Substitutions in a nanobody against a FaeA/PapI family regulator

The target is a FaeA/PapI family transcriptional regulator from Escherichia: MKKNHSLIVRFLIAKKNIGVDNVSTREIADSIELTIYQARQQLEYLCQYGVVERISTERGRPTMWRIPC

The starting nanobody, numbered sequentially along its chain, is: QVQLVESGGGSVQAGGSLRLSCAASGYIYSVNVLGWFRQAPGKEREGVAALRIRDGRTYYADSVKGRFTVSLDNAKNTVYLQMNSLKPEDTALYYCAAAILLEPGVIDEDLVLYWGQGTQVTVSA

Predicted starting complex, target first:
Amino acid sequence: MKKNHSLIVRFLIAKKNIGVDNVSTREIADSIELTIYQARQQLEYLCQYGVVERISTERGRPTMWRIPC
Amino acid sequence: QVQLVESGGGSVQAGGSLRLSCAASGYIYSVNVLGWFRQAPGKEREGVAALRIRDGRTYYADSVKGRFTVSLDNAKNTVYLQMNSLKPEDTALYYCAAAILLEPGVIDEDLVLYWGQGTQVTVSA
């Protein structure tokens, strides 16, 4: 469970290092082999603690996540 | 890209003191906690002390409360572990750790992003 928290953060750091700041829940889920539901649960927890940020999106667009600056 | 370099380990007699240092360098995303783990021979690695960077809140393992103090020097990007009243059971390899968060009452190594290489502390009777 908490291993998934660190895996998500490492993935987002890797993406940020190549210039990609905003990552969808689906891409995160795929990267660490979680269902979208499982990934969202993990991301909501990390967001609650200020570890990641949820990005407000336009209607019809997927929820995006990033490492806070 | 993040490097943690420990120093200050050594040998000391029981009742003595040591101060460990850990210099952090590089670009550190999502590191919100700095802390110390230790691993004694034949035992699993355990959390010893942690400090939340944002507000300086600290946590200590019960076995070291009142004897060990963790602190941070932001100007030098260096975290310290002051170890007083050392006992032979404190003998271990001490690791600096950088973690994504600190939950109340828990220093969980699954939340650690970066580890130092470790510095040996040996306490003789």

All structures and changes in binding described here are computational predictions, and none has been checked by measurement.

The first variant is Y29I/L111H. The binder's Y29, in CDR1, lies against target I13, K16 and I67, while L111, in CDR3, rests on target K2. The pair is predicted to be advantageous and becomes the working design. I29 keeps the same three partners, H111 contacts and hydrogen-bonds to target H5, and binder D108 gains a salt bridge to target K3. The added polar contacts may explain the gain, though neither substitution is tested alone.

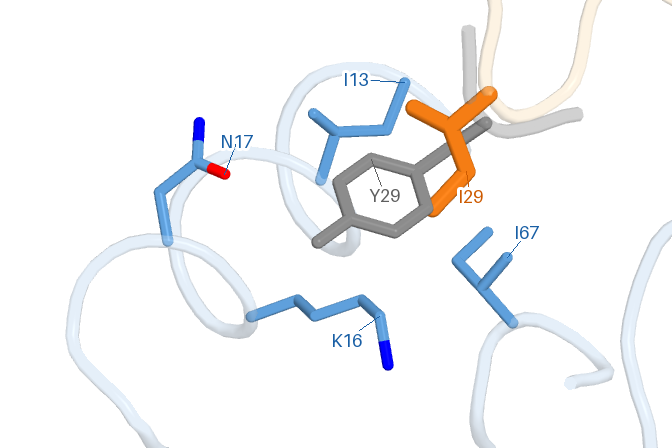
Y29I is shown with the old side chain in gray, the new one in orange and target I13, K16, N17 and I67 in blue. Throughout, dashed lines are the polar contacts of just the one model drawn; some don't hold up in repeat predictions, and the text doesn't count them.

D108E lengthens the CDR3 aspartate that pairs with target K3. The calculation strongly disfavors it and finds no reliable binding arrangement. Since the charge is unchanged, the reach or shape of this side chain probably matters.

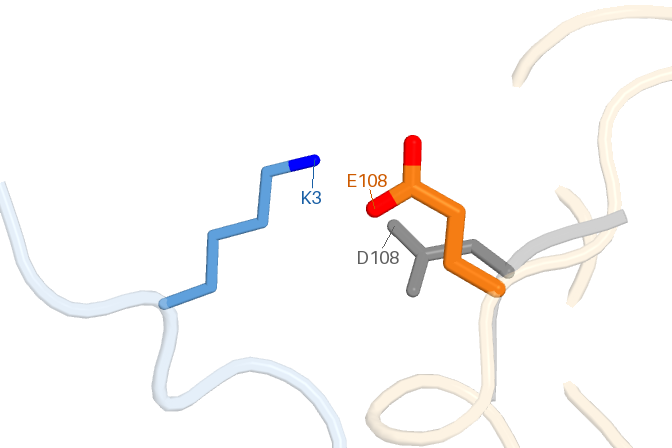
D108E is shown near target K3, with the variant overlaid on the earlier design's pose.

L101V/L113D alters two CDR3 leucines. L101 sits against target Y49 and V51, while L113 covers target S6, V9 and R10 and makes a backbone hydrogen bond with R10. This variant underperforms badly in silico, with no dependable placement on the target. Valine shortens one nonpolar contact and aspartate puts a charge into another, so either could be responsible.

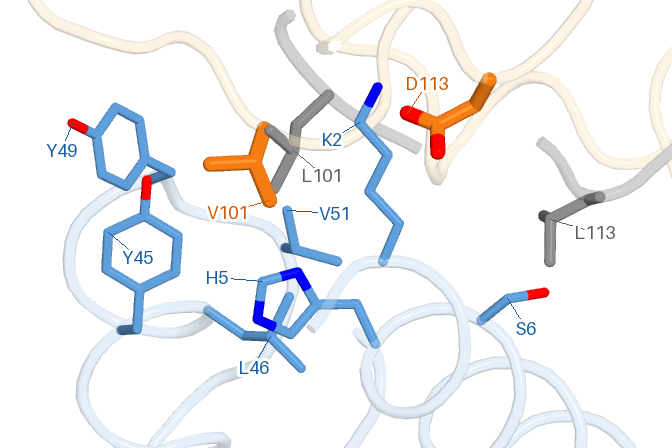
L101V/L113D is shown with target residues including H5, S6, Y49 and V51.

P104G replaces a CDR3 proline that only grazes target Y49. It is favored by the calculation and joins the working design. G104 makes no consistent contact with the target, so the benefit is probably indirect, perhaps from a freer backbone that lets neighboring residues settle.

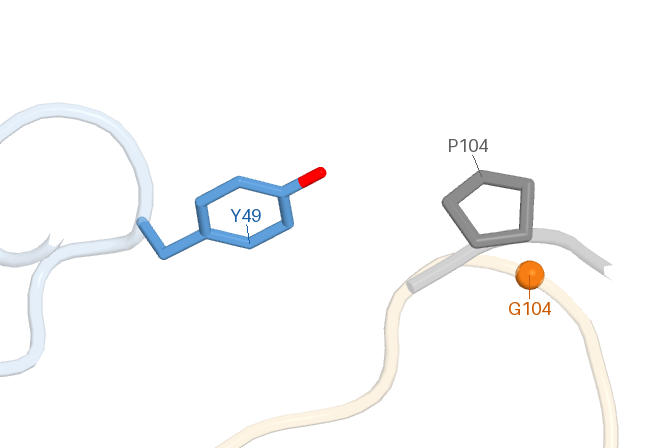
P104G is shown beside target Y49.

S30G removes a CDR1 side chain in light contact with target V9, I13 and I67. The substitution is predicted to be damaging and is dropped. G30 brushes those residues and V51, but the larger changes lie elsewhere. Binder N32 gains a hydrogen bond to the backbone of target Y49, and binder L102 meets target H5 and Y45. Meanwhile binder I100 loses H5, and L101 loses Y49 and V51. The new contacts apparently do not repay these losses.

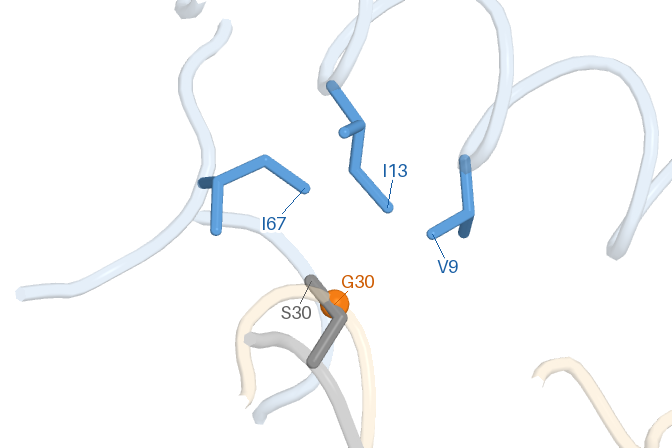
S30G is shown with target V9, I13 and I67.

I100V trims a methyl group from the CDR3 isoleucine that nestles against target H5, V9 and V51. The calculation disfavors it by a wide margin. V100 retains only V9, and binder E103 loses its contact with target Y49. Valine seems too short to span this largely nonpolar patch.

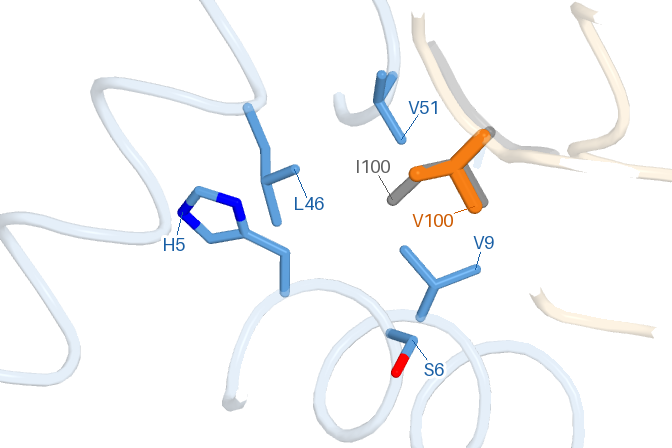
I100V is shown among target H5, S6, V9, L46 and V51.

I100K/L101F changes that same isoleucine together with the leucine lying on target Y49 and V51. The predicted damage is severe, and no credible complex emerges. Lysine would bring a charge to a nonpolar patch and phenylalanine may crowd the adjacent surface, but their effects cannot be separated.

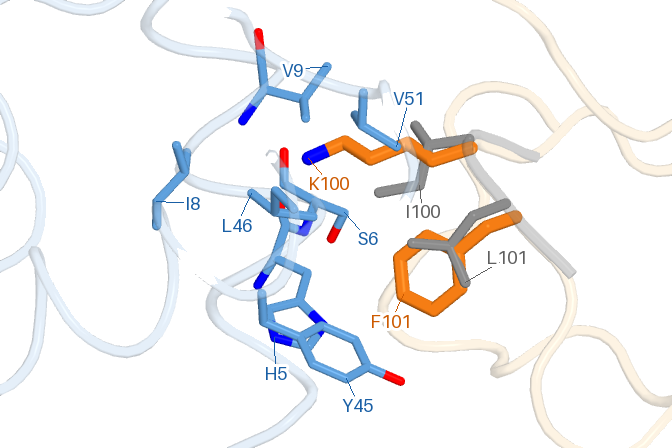
I100K/L101F is overlaid on the earlier design's pose, with target residues including H5, V9, Y45 and V51.

I100Q/L101W revisits the two binder residues that together cover target H5, V9, Y49 and V51. It falls far below the working design in silico and cannot be positioned with confidence. An uncharged amide at 100 may still be too polar, or the tryptophan ring too large.

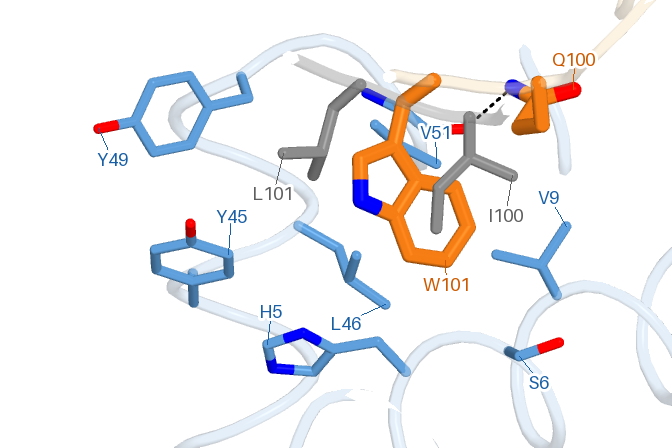
I100Q/L101W is shown with target residues including H5, V9, Y49 and V51.

S30G/L113D combines a change at the serine skimming target V9, I13 and I67 with one at the leucine on target S6, V9 and R10. The calculation heavily disfavors the pair and yields no trustworthy complex. S30G alone was less harmful, which points to D113. Although aspartate could in principle pair with R10, it gives up the hydrocarbon surface that leucine offers the target helix.

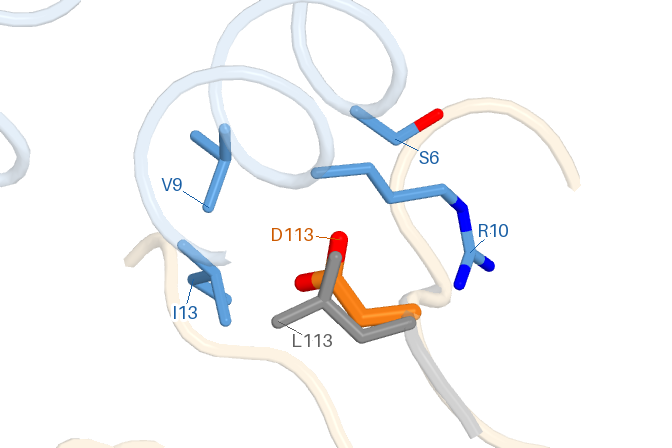
L113D is overlaid on the earlier design's pose, with target S6, V9, R10 and I13.

I100V/Y114A shortens the isoleucine on target H5, V9 and V51 and removes a CDR3 tyrosine at the fringe of target R10 and I13. It is predicted to be very damaging, and the binding arrangement becomes uncertain. I100V was already costly alone, so little can be concluded about Y114.

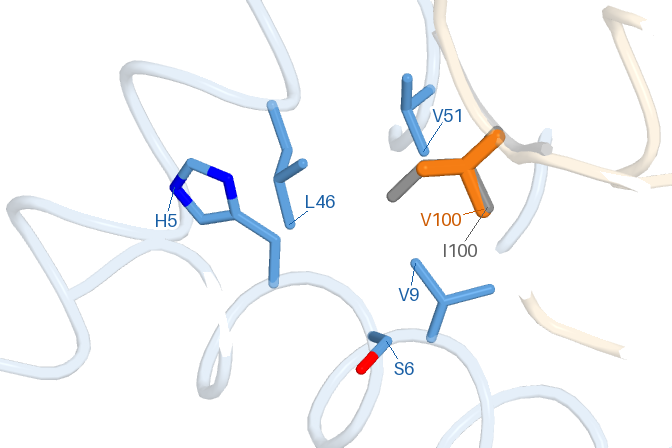
I100V is shown with target residues including H5, V9 and V51.

D108P/L113F replaces the aspartate, which in the working design now forms its salt bridge with target K2, and the leucine on target S6, V9 and R10. The variant underperforms sharply in silico and gives no convincing complex. Proline removes the charge and constrains the loop, while phenylalanine may fit the helix poorly. Either could account for the result.

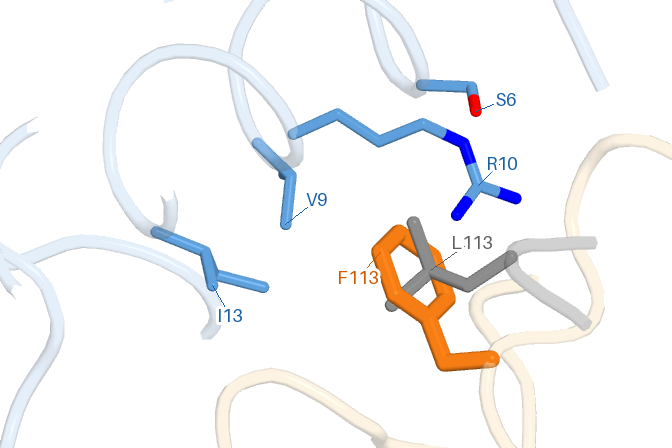
L113F is shown beside target S6, V9, R10 and I13.

I29Y/L102V restores tyrosine where the binder's isoleucine touches target I13, and shortens a CDR3 leucine that just reaches target Y49. The pair is predicted to be tolerated, with no clear gain, and is not carried forward. Y29 contacts target I13 and K16, while V102 remains marginal at Y49. Both positions seem to have some latitude, although opposing effects could be cancelling.

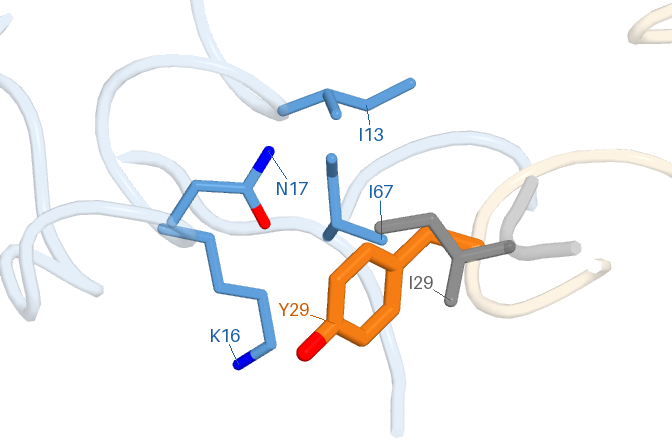
I29Y is shown with target I13, K16, N17 and I67.

L101I/L113D changes the leucine on target Y49 and V51 to its isomer, and the leucine on target S6, V9 and R10 to aspartate. The calculation strongly disfavors it, leaving the binder's placement unresolved. All three variants containing D113 behave this way, so aspartate is the likelier cause and I101 cannot be judged separately.

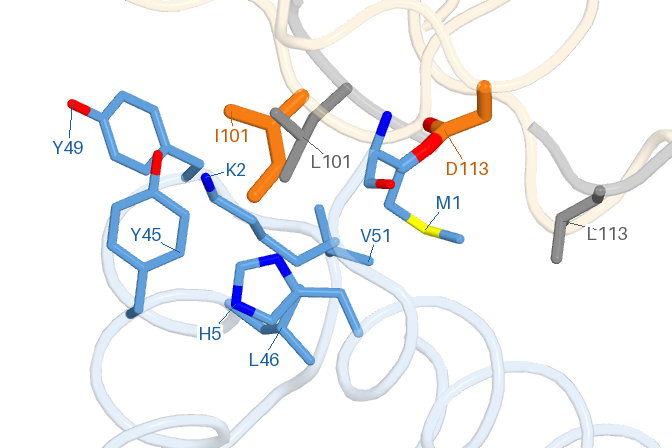
L101I/L113D is shown with target residues including H5, Y45, Y49 and V51.

S30G/L102I alters two peripheral binder residues, the serine near target V9, I13 and I67 and the leucine near target Y49. This variant outperforms the working design in silico and replaces it. Both new residues still touch the target only lightly. Elsewhere, binder E103 gains a salt bridge to target K2, and binder D108 and H111 close in on the same lysine, while I100 loses target V51 and L113 loses target V9. A better grip on K2 may outweigh those losses. Because S30G alone was disfavored, I102 appears to matter, either by itself or in combination with the glycine.

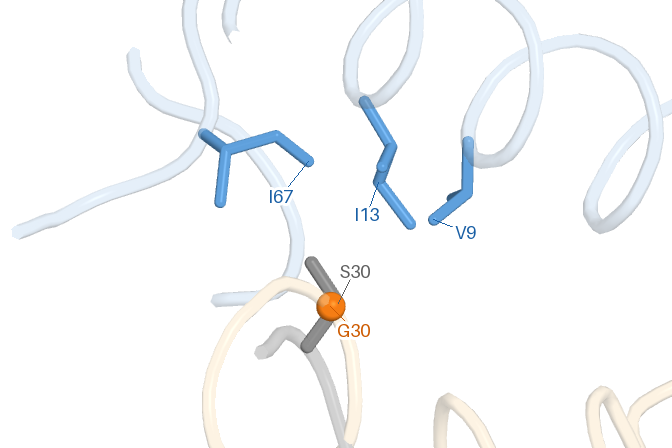
S30G is shown beside target V9, I13 and I67.

G30S/H111F restores serine at the edge of target V9, I13 and I67, and replaces the histidine that contacts target K2 and hydrogen-bonds to target H5. It is predicted to be highly damaging. S30 keeps the same light contacts, and F111 lies on H5 and Y45 with no hydrogen bond. Binder D108 loses K2, salt bridge included, and binder I29 loses target K16. The weakened polar network is a plausible cause, though the serine may contribute.

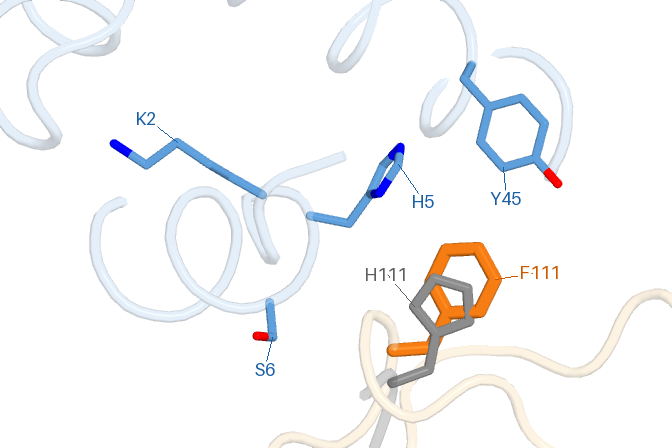
H111F is shown with target K2, H5, S6 and Y45.

I100N/V112L changes the isoleucine on target H5 and V9 and a CDR3 valine that lightly meets target S6 and R10. It underperforms greatly in silico, with no well-defined complex. A short polar side chain at 100 is the natural suspect given the other results there, but L112 is not tested alone.

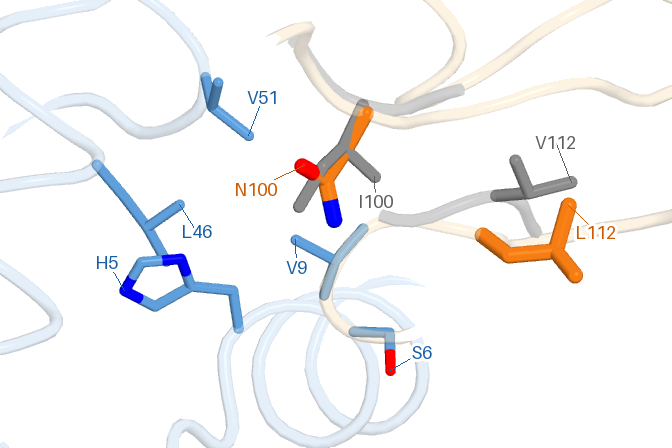
I100N/V112L is shown with target residues including H5, S6, V9 and V51.

I29Y/H111F puts aromatic rings in place of the isoleucine on target I13 and K16 and the histidine on target K2 and H5. The calculation disfavors it, and the working design stands. Y29 adds contact with target I67 and a hydrogen bond to its backbone, and binder L113 regains target V9. F111 still touches K2 and H5 but cannot form the hydrogen bond, and binder D108 loses its close fit against K2. Both F111 variants share these two losses, which suggests that the polar ring of histidine is useful here.

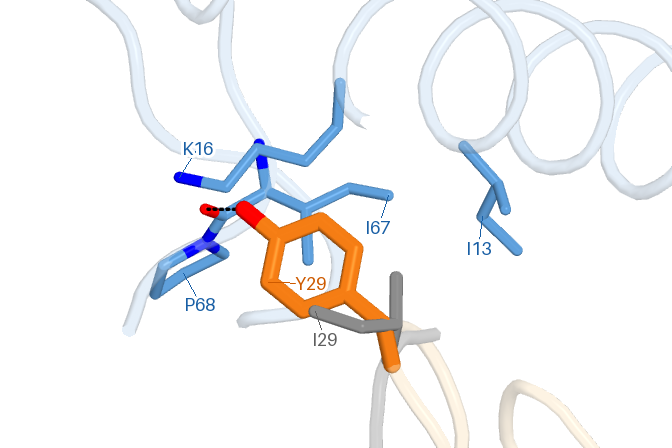
I29Y is shown with target I13, K16, I67 and P68.

The best design overall carries Y29I/S30G/L102I/P104G/L111H. It far outperforms the starting nanobody in silico, and its interface is predicted with confidence. Its sequence is: QVQLVESGGGSVQAGGSLRLSCAASGYIIGVNVLGWFRQAPGKEREGVAALRIRDGRTYYADSVKGRFTVSLDNAKNTVYLQMNSLKPEDTALYYCAAAILIEGGVIDEDHVLYWGQGTQVTVSA

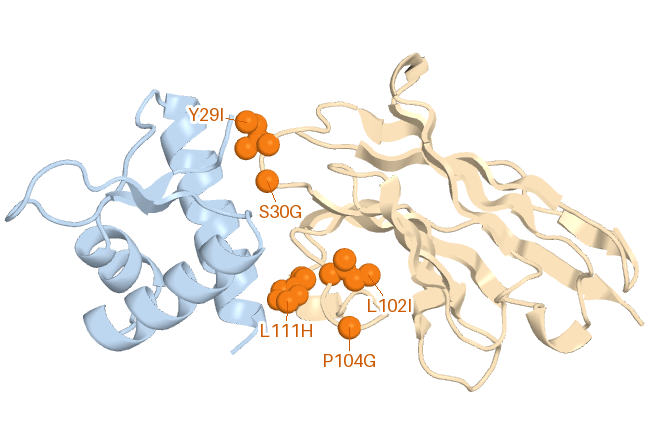
The whole final complex is shown with the target in pale blue, the binder in pale orange and the side chains that differ from the start as orange spheres.

Against this target, the predictions favor a nonpolar CDR3 core of medium-sized aliphatic side chains: I100 on target H5 and V9, L101 on target Y49 and V51, and L113 on target S6 and R10. Even valine is disfavored at 100, and every variant with a polar residue there or aspartate at 113 fares very poorly. Larger rings at 101 or 113 appear only in strongly disfavored pairs, so they warrant caution.

Around that core, the predictions favor acidic E103 and D108 paired with target K2, with E103 also hydrogen-bonded to target Y45. Position 108 prefers aspartate to glutamate, and 111 appears to prefer histidine, which can hydrogen-bond to target H5, over phenylalanine. Binder D110 and L113 add backbone hydrogen bonds with target S6 and R10. In CDR1, isoleucine or tyrosine at 29 can cover target I13 and K16. The room for improvement seems to lie at lightly contacting loop positions, where glycine is favored at 104, and glycine at 30 is favored together with I102 but disfavored alone.